Side-chain edits to a nanobody against a Nocardioides HTH HARE-type domain

The surface covered by the binder was largely helical, with a short stretch of strand and several loop segments alongside it, and it mixed hydrophobic side chains with charged ones. It belonged to an HTH HARE-type domain-containing protein from Nocardioides, and the binder was a nanobody (VHH). All structures and binding effects described here were computed, and none was measured.

Target sequence: MPMPPPNPTTDGRSDPQTRHEVQQVVRALREEGPAPVTRLEEVLGARFWDDGRFEHAVAVALTEGLVRRGTDGALASS

Starting nanobody: QVQLVESGGGLVQPGGSLRLSCAASGFVYSNVGMSWVRQAPGEGFEWVSSISEGGETSDGDSAKGRFTTSRDDAKNTLYLQMSNLQPEDTGVYYCATTIEIRGVLRFFSWGQGTQVTVSS

This is the structural model for those sequences.
């Protein structure tokens, strides 16, 4: 079931925490090679991140073209 | 800067049709899924439909059989073809960038919306 969209606002794509988290995602994929999201969560300890931070970092990485998603849903560094 | 601009809304009689467009810019459009979400006056948001980066669609209950969602990656544009519109379809229609993580759709950026009014 989809959640309601947040209010339209400037997202936190450029703030230092977001930039760091995006870098962690990209680095993990460079080291792992293509990997499912669950593997990436394990490698990065995503369960210890504040709620929504990991998903936001993945979304930013995808929108900026730093990461791509294959047809099977696996993520890879671009 | 991510920008999403919806258009194509307007006043239409019951049974009529409209085609909504969502022009996207400022991001790698082909990397993400897209969704249509609507909000009727005084109501919460209702998911209408989604289309994956690979072109697979999924429809909410309100869209099945009446609405067709498509994307044109060459033009960075998302479309919603609506047919057989009824007064309960009245509302503001938003497009949103969408990713699926663990089978759950998540919305990250969206536009200002376009008004659809279905009235006699």
């Amino acid at each position: 079931m989809p959640m309601p969209p947040p209010n339209p606002t400037t997202d936190g794509r450029s703030d230092p925490q977001t930039r760091h988290e995006v870098q962690q995602v990209v680095r993990a994929l460079r080291e792992e090679g293509p990997a499912p999201v669950t593997r990436l969560e394990e490698v990065l300890g995503a369960r210890f991140w504040d709620d929504g931070r990991f998903e936001h970092a993945v979304a930013v990485a995808l929108t900026e073209g730093l990461v791509r998603r294959g047809t099977d849903g696996a993520l890879a560094s671009s | 800067q991510v920008q999403l601009v919806e258009s194509g809304g307007g006043l239409v009689q019951p049974g009529g049709s409209l085609r909504l467009s969502c022009a996207a810019s400022g991001f790698v459009y082909s990397n993400v899924g897209m969704s249509w979400v609507r909000q009727a006056p005084g109501e919460g948001f209702e998911w209408v439909s989604s289309i994956s980066e690979g072109g697979e669609t999924s429809d909410g209950d309100s869209a099945k059989g009446r609405f067709t969602t498509s994307r044109d990656d060459a033009k960075n544009t998302l479309y919603l073809q609506m047919s057989n519109l009824q007064p309960e379809d009245t509302g503001v229609y938003y497009c949103a960038t969408t990713i699926e993580i663990r089978g759950v759709l998540r919305f990250f950026s969206w536009g200002q919306g376009t008004q659809v009014t279905v009235s006699s």

Residues were numbered sequentially along each chain, without an antibody numbering scheme. Each round made one edit to the best design so far and was judged against it.

The first round, S109D in CDR3, was expected to enhance affinity greatly. The starting nanobody could not be placed reliably on the target, so Ser109 had no dependable contacts for comparison. Asp109 formed a salt bridge with the target's loop residue Arg13, a pairing unavailable to a neutral serine, which may have helped fix the binder's position. The edit was kept.

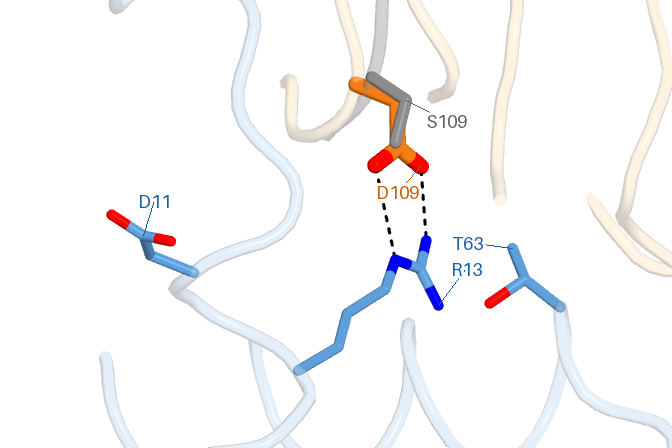
S109D near target Asp11, Arg13 and Thr63, with the old side chain gray, the new one orange and target residues blue. Only one of the repeated predictions is pictured each time, with dashes for its possible hydrogen bonds; a bond that most other predictions lack is treated as absent in the text.

E53D, in CDR2, left predicted affinity essentially unchanged and was not adopted. Glu53 had formed a salt bridge with Arg69 on the target's strand, whereas the shorter aspartate only grazed it. The binder's Ile99 also lost contact with target Val58. The salt bridge apparently contributed little.

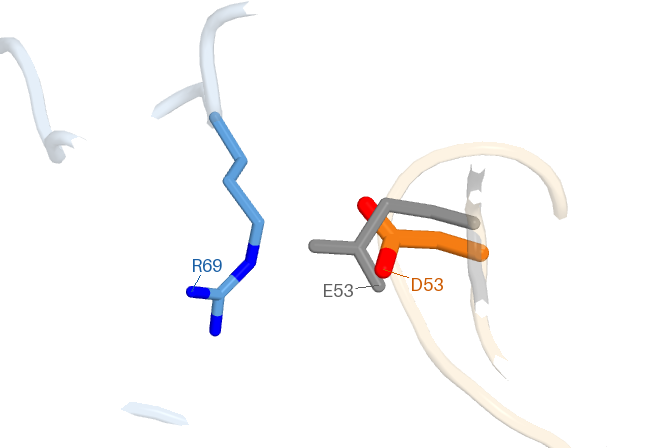
E53D beside target Arg69.

With F108L, in CDR3, predicted affinity fell sharply. Phe108 had lain against Glu55, His56 and Ala59 on a target helix, and leucine reached only Ala59. The binder's Ile99 and Ile101 also shifted their contacts. A broad aromatic ring probably covered this helical face in a way that a smaller, branched side chain could not.

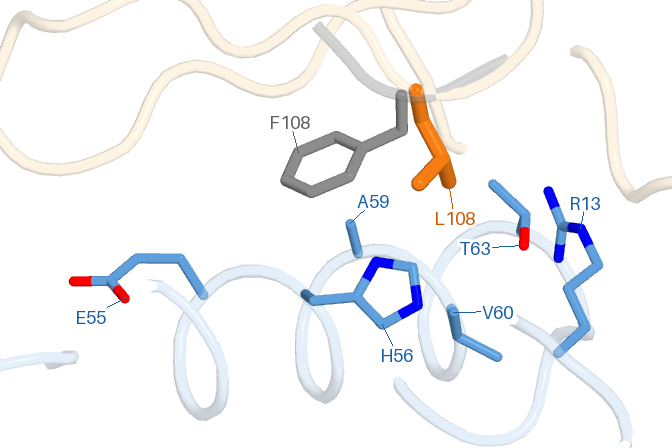
F108L near target Glu55, His56 and Ala59.

F27Y, in CDR1, was expected to hurt considerably. Both rings rested on target Thr63, although the binder's Ile99 lost contact with target Glu55 after the edit. The added hydroxyl made no hydrogen bond to the target and may have been costly to accommodate, but the contacts did not establish a cause.

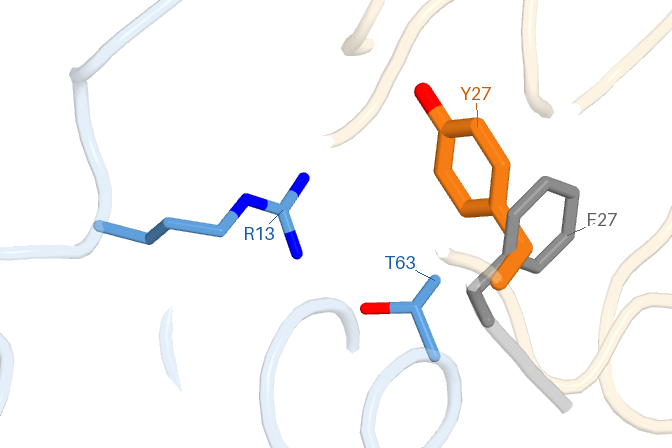
F27Y near target Arg13 and Thr63.

Predicted affinity fell with F107I, in CDR3. Phe107 had no consistent target contact, and isoleucine merely brushed target Pro2. Elsewhere, the binder's Val32 lost target Thr63 and its Ile99 lost Glu55 and Val58, despite a new salt bridge from binder Arg102 to Glu55. The ring may have acted indirectly, by supporting the shape of the loop.

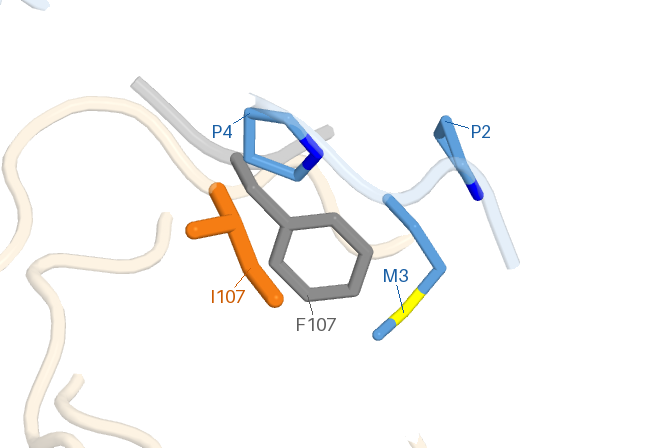
F107I beside target Pro2, Met3 and Pro4.

F27W was expected to reduce affinity substantially. Tryptophan lay against target Thr63 as phenylalanine had, and nothing changed elsewhere, so the contacts left the loss unexplained. Taken with the tyrosine result, it suggested that the position poorly tolerated a larger ring bearing a polar group.

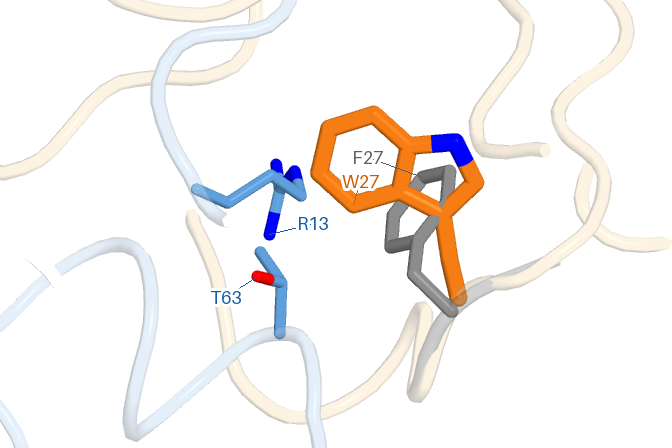
F27W near target Arg13 and Thr63.

V32R, in CDR1, brought a large fall in predicted affinity. Val32 had packed against target Leu62 and Thr63. Arginine kept both, reached Ala59 and hydrogen-bonded to Thr63, while the binder's Val28 lost its packing on Thr63. The extra contacts probably could not repay the cost of placing a long, charged side chain on a mostly nonpolar patch.

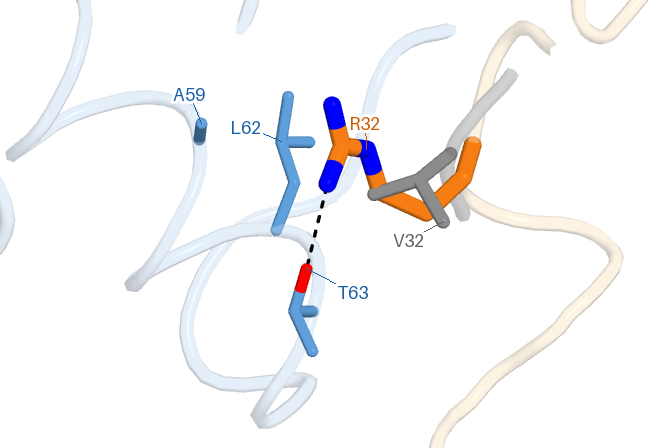
V32R against target Ala59, Leu62 and Thr63.

The next edit, F108Y, was expected to hurt. Tyrosine preserved the packing on target Glu55, His56 and Ala59 and added a hydrogen bond to the His56 backbone. However, the binder's Val32 lost target Thr63 and its Ile99 lost Glu55 and Val58, so accommodating the hydroxyl may have disturbed neighboring packing.

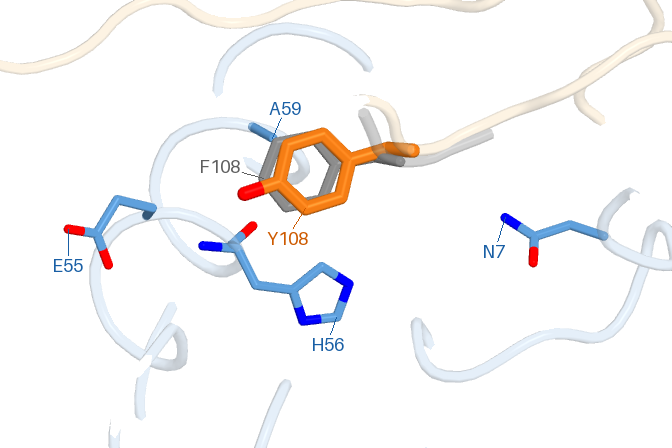
F108Y near target Glu55, His56 and Ala59.

Predicted affinity dropped steeply with I99F, in CDR3. Ile99 had contacted target Glu55, Val58 and Ala59. Phenylalanine retained the first two but gave up Ala59, extending to Leu62 and Arg69 instead. The rigid ring was perhaps too bulky to settle against the helix as an aliphatic side chain did.

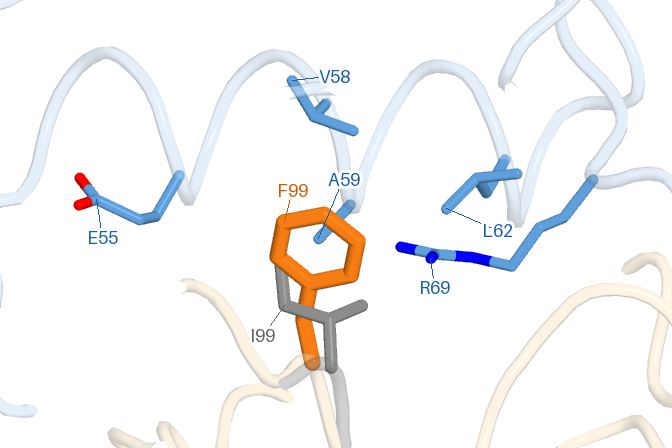
I99F near target Glu55, Val58, Ala59, Leu62 and Arg69.

V32I was expected to enhance affinity and was carried forward with S109D. Isoleucine packed on target Ala59 and Thr63, where valine had touched Leu62 and Thr63. The binder's Ile101 gained target Phe54 and its Arg106 gained a salt bridge with Asp51, while its Ile99 lost Glu55 and Val58. Both gains had also accompanied V32R, so the likelier explanation was a slightly larger side chain that fitted the patch while remaining hydrophobic.

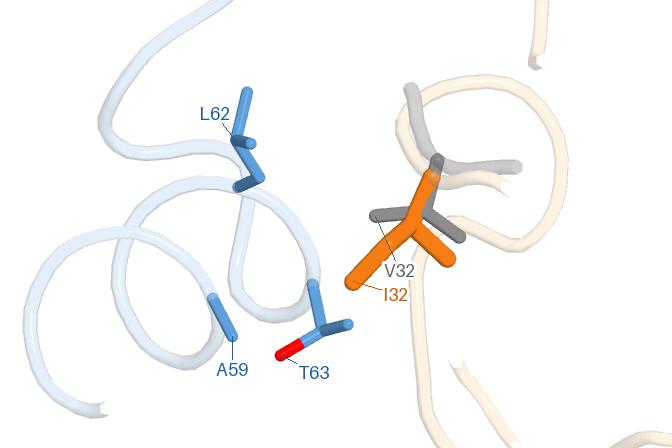
V32I against target Ala59, Leu62 and Thr63.

Predicted affinity rose with R102H, in CDR3, which joined S109D and V32I in the best design so far. Arg102 had formed a salt bridge with target Glu41, whereas histidine both hydrogen-bonded to that residue and packed against it. The backbone of binder Glu100 gained a hydrogen bond to target Arg69, which lost its salt bridge with binder Glu53. A compact polar ring may have seated the loop better than a flexible arginine.

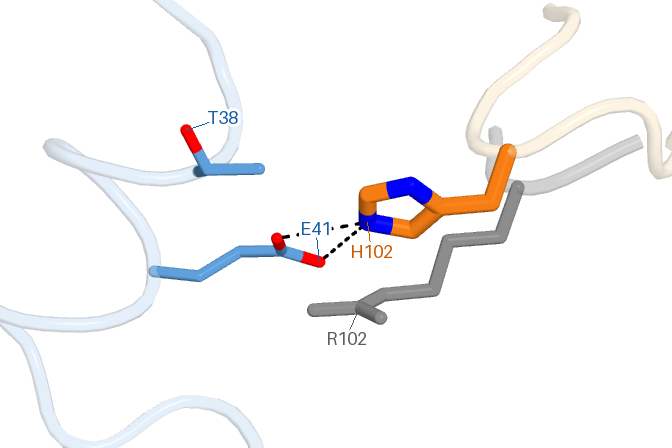
R102H near target Thr38 and Glu41.

On this new background, F108Y made no appreciable difference to predicted affinity and was left out. Tyrosine again hydrogen-bonded to the backbone of target His56 and packed on His56 and Ala59. It lost the phenylalanine's contact with target Glu55, however, and the binder's Arg106 lost its salt bridge to that same residue. In neither setting did the added hydrogen bond yield a net benefit.

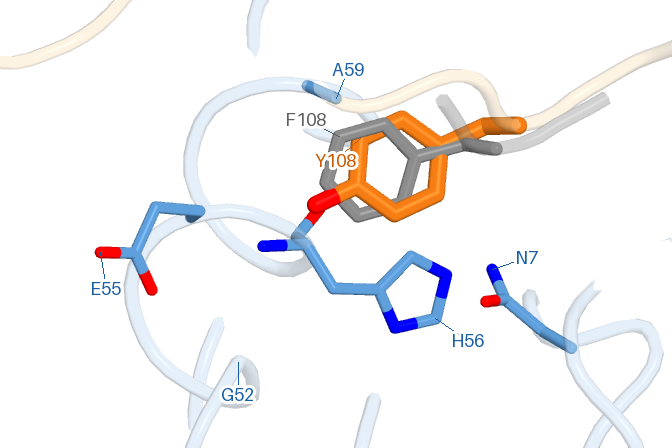
F108Y near target Gly52, Glu55, His56 and Ala59.

Repeating E53D had a neutral predicted effect, and the glutamate stayed. Both side chains now made only glancing contact with target Arg69. The backbone hydrogen bond from binder Glu100 to Arg69 disappeared without evident cost, which argued against that bond being the main benefit of R102H.

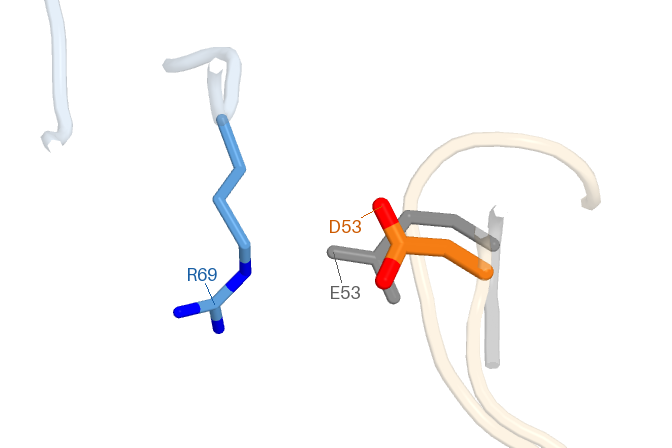
E53D next to target Arg69.

I99L was expected neither to help nor to hurt, and was not retained. Isoleucine by then touched only target Ala59, while leucine also reached Glu55 and Val58. The salt bridge between binder Arg106 and target Glu55 was lost, perhaps offsetting the wider packing. Either aliphatic isomer seemed acceptable here.

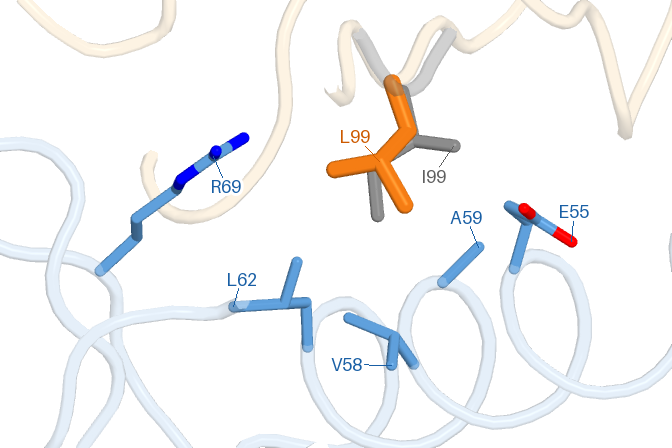
I99L near target Glu55, Val58 and Ala59.

I32Q was expected to reduce affinity severely. Glutamine stayed against target Thr63 and hydrogen-bonded to its backbone, but abandoned Ala59. Among other shifts, the binder's Ile99 also left Ala59 and its Val2 left target Arg13, although its Glu53 regained the Arg69 salt bridge. As with arginine, a hydrogen bond appeared to be a poor exchange for hydrophobic character at this position.

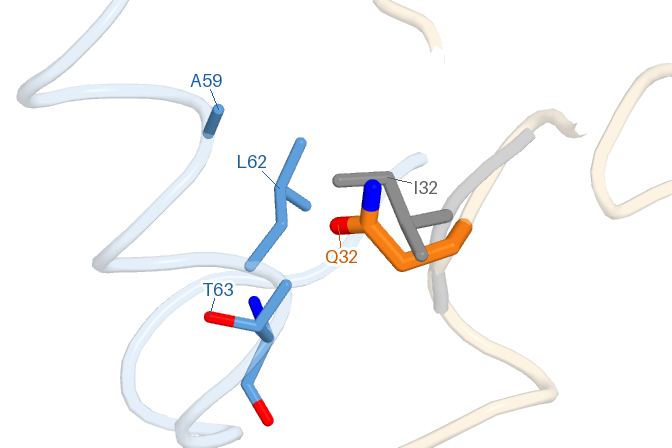
I32Q against target Ala59, Leu62 and Thr63.

When F27Y was tried again, predicted affinity once more fell heavily. The ring remained on target Thr63, but the binder's Ile32 moved from Ala59 to Leu62, its Phe45 lost target Met3, and its Ile101 lost target Val37. The surrounding changes differed between the two backgrounds, so the shared penalty pointed to an intolerance of the hydroxyl itself.

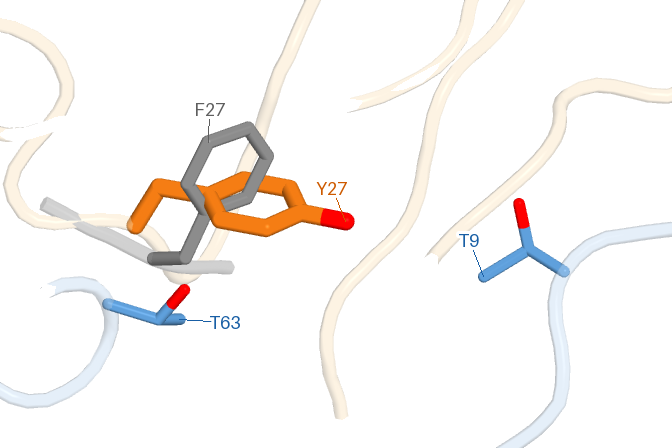
F27Y near target Thr9 and Thr63.

L105Y, in CDR3, left predicted affinity about where it was and was not taken up. Leucine had only skimmed target Met1, and tyrosine found no lasting partner, consistent with a position at the margin of the interface.

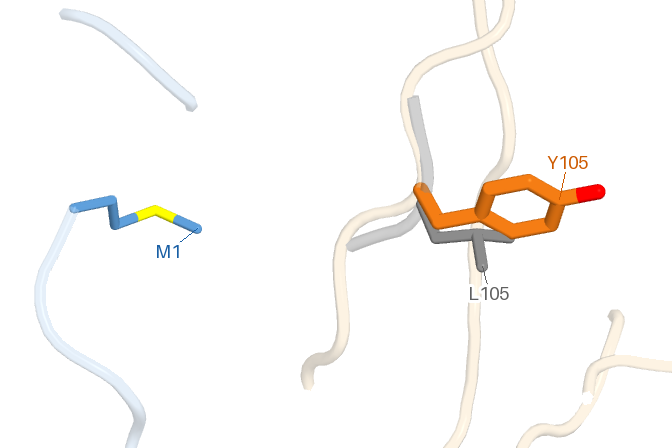
L105Y near target Met1.

The best design overall was S109D+V32I+R102H. It had a confidently modelled interface and was expected to bind far more strongly than the starting nanobody.

Final nanobody: QVQLVESGGGLVQPGGSLRLSCAASGFVYSNIGMSWVRQAPGEGFEWVSSISEGGETSDGDSAKGRFTTSRDDAKNTLYLQMSNLQPEDTGVYYCATTIEIHGVLRFFDWGQGTQVTVSS

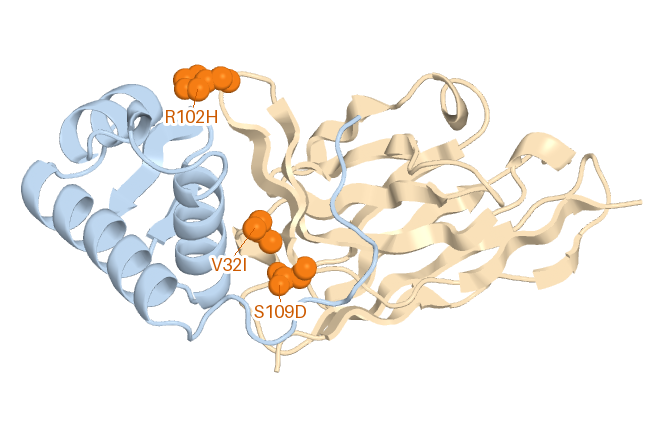
The final complex, with the target pale blue, the binder pale orange and side chains differing from the start shown as orange spheres.

Taken together, the predictions favored hydrophobic coverage of the target helix from Glu55 to Thr63, with polar partners around it. On the binder, this meant phenylalanine at 27, isoleucine at 32, isoleucine or leucine at 99, and an aromatic ring at 108, preferably phenylalanine. They also favored aspartate at 109 opposite target Arg13, histidine over arginine at 102 opposite Glu41, and phenylalanine over isoleucine at 107. In the final model, Phe107 joined the binder's framework residues Val37, Phe45 and Trp110 around target Met3, while binder Asn31 hydrogen-bonded to the target backbone and Arg106 paired with Asp51 and Glu55. Those framework residues, Asn31 and Arg106 were never edited, so their importance remained untested.

Binder positions 53 and 105 were indifferent to the edits tried. The predictions argued against larger rings at 27, polar or charged side chains at 32, phenylalanine at 99 and leucine at 108. Along the helix, they favored a well-fitted nonpolar side chain over one that merely added contacts or a hydrogen bond.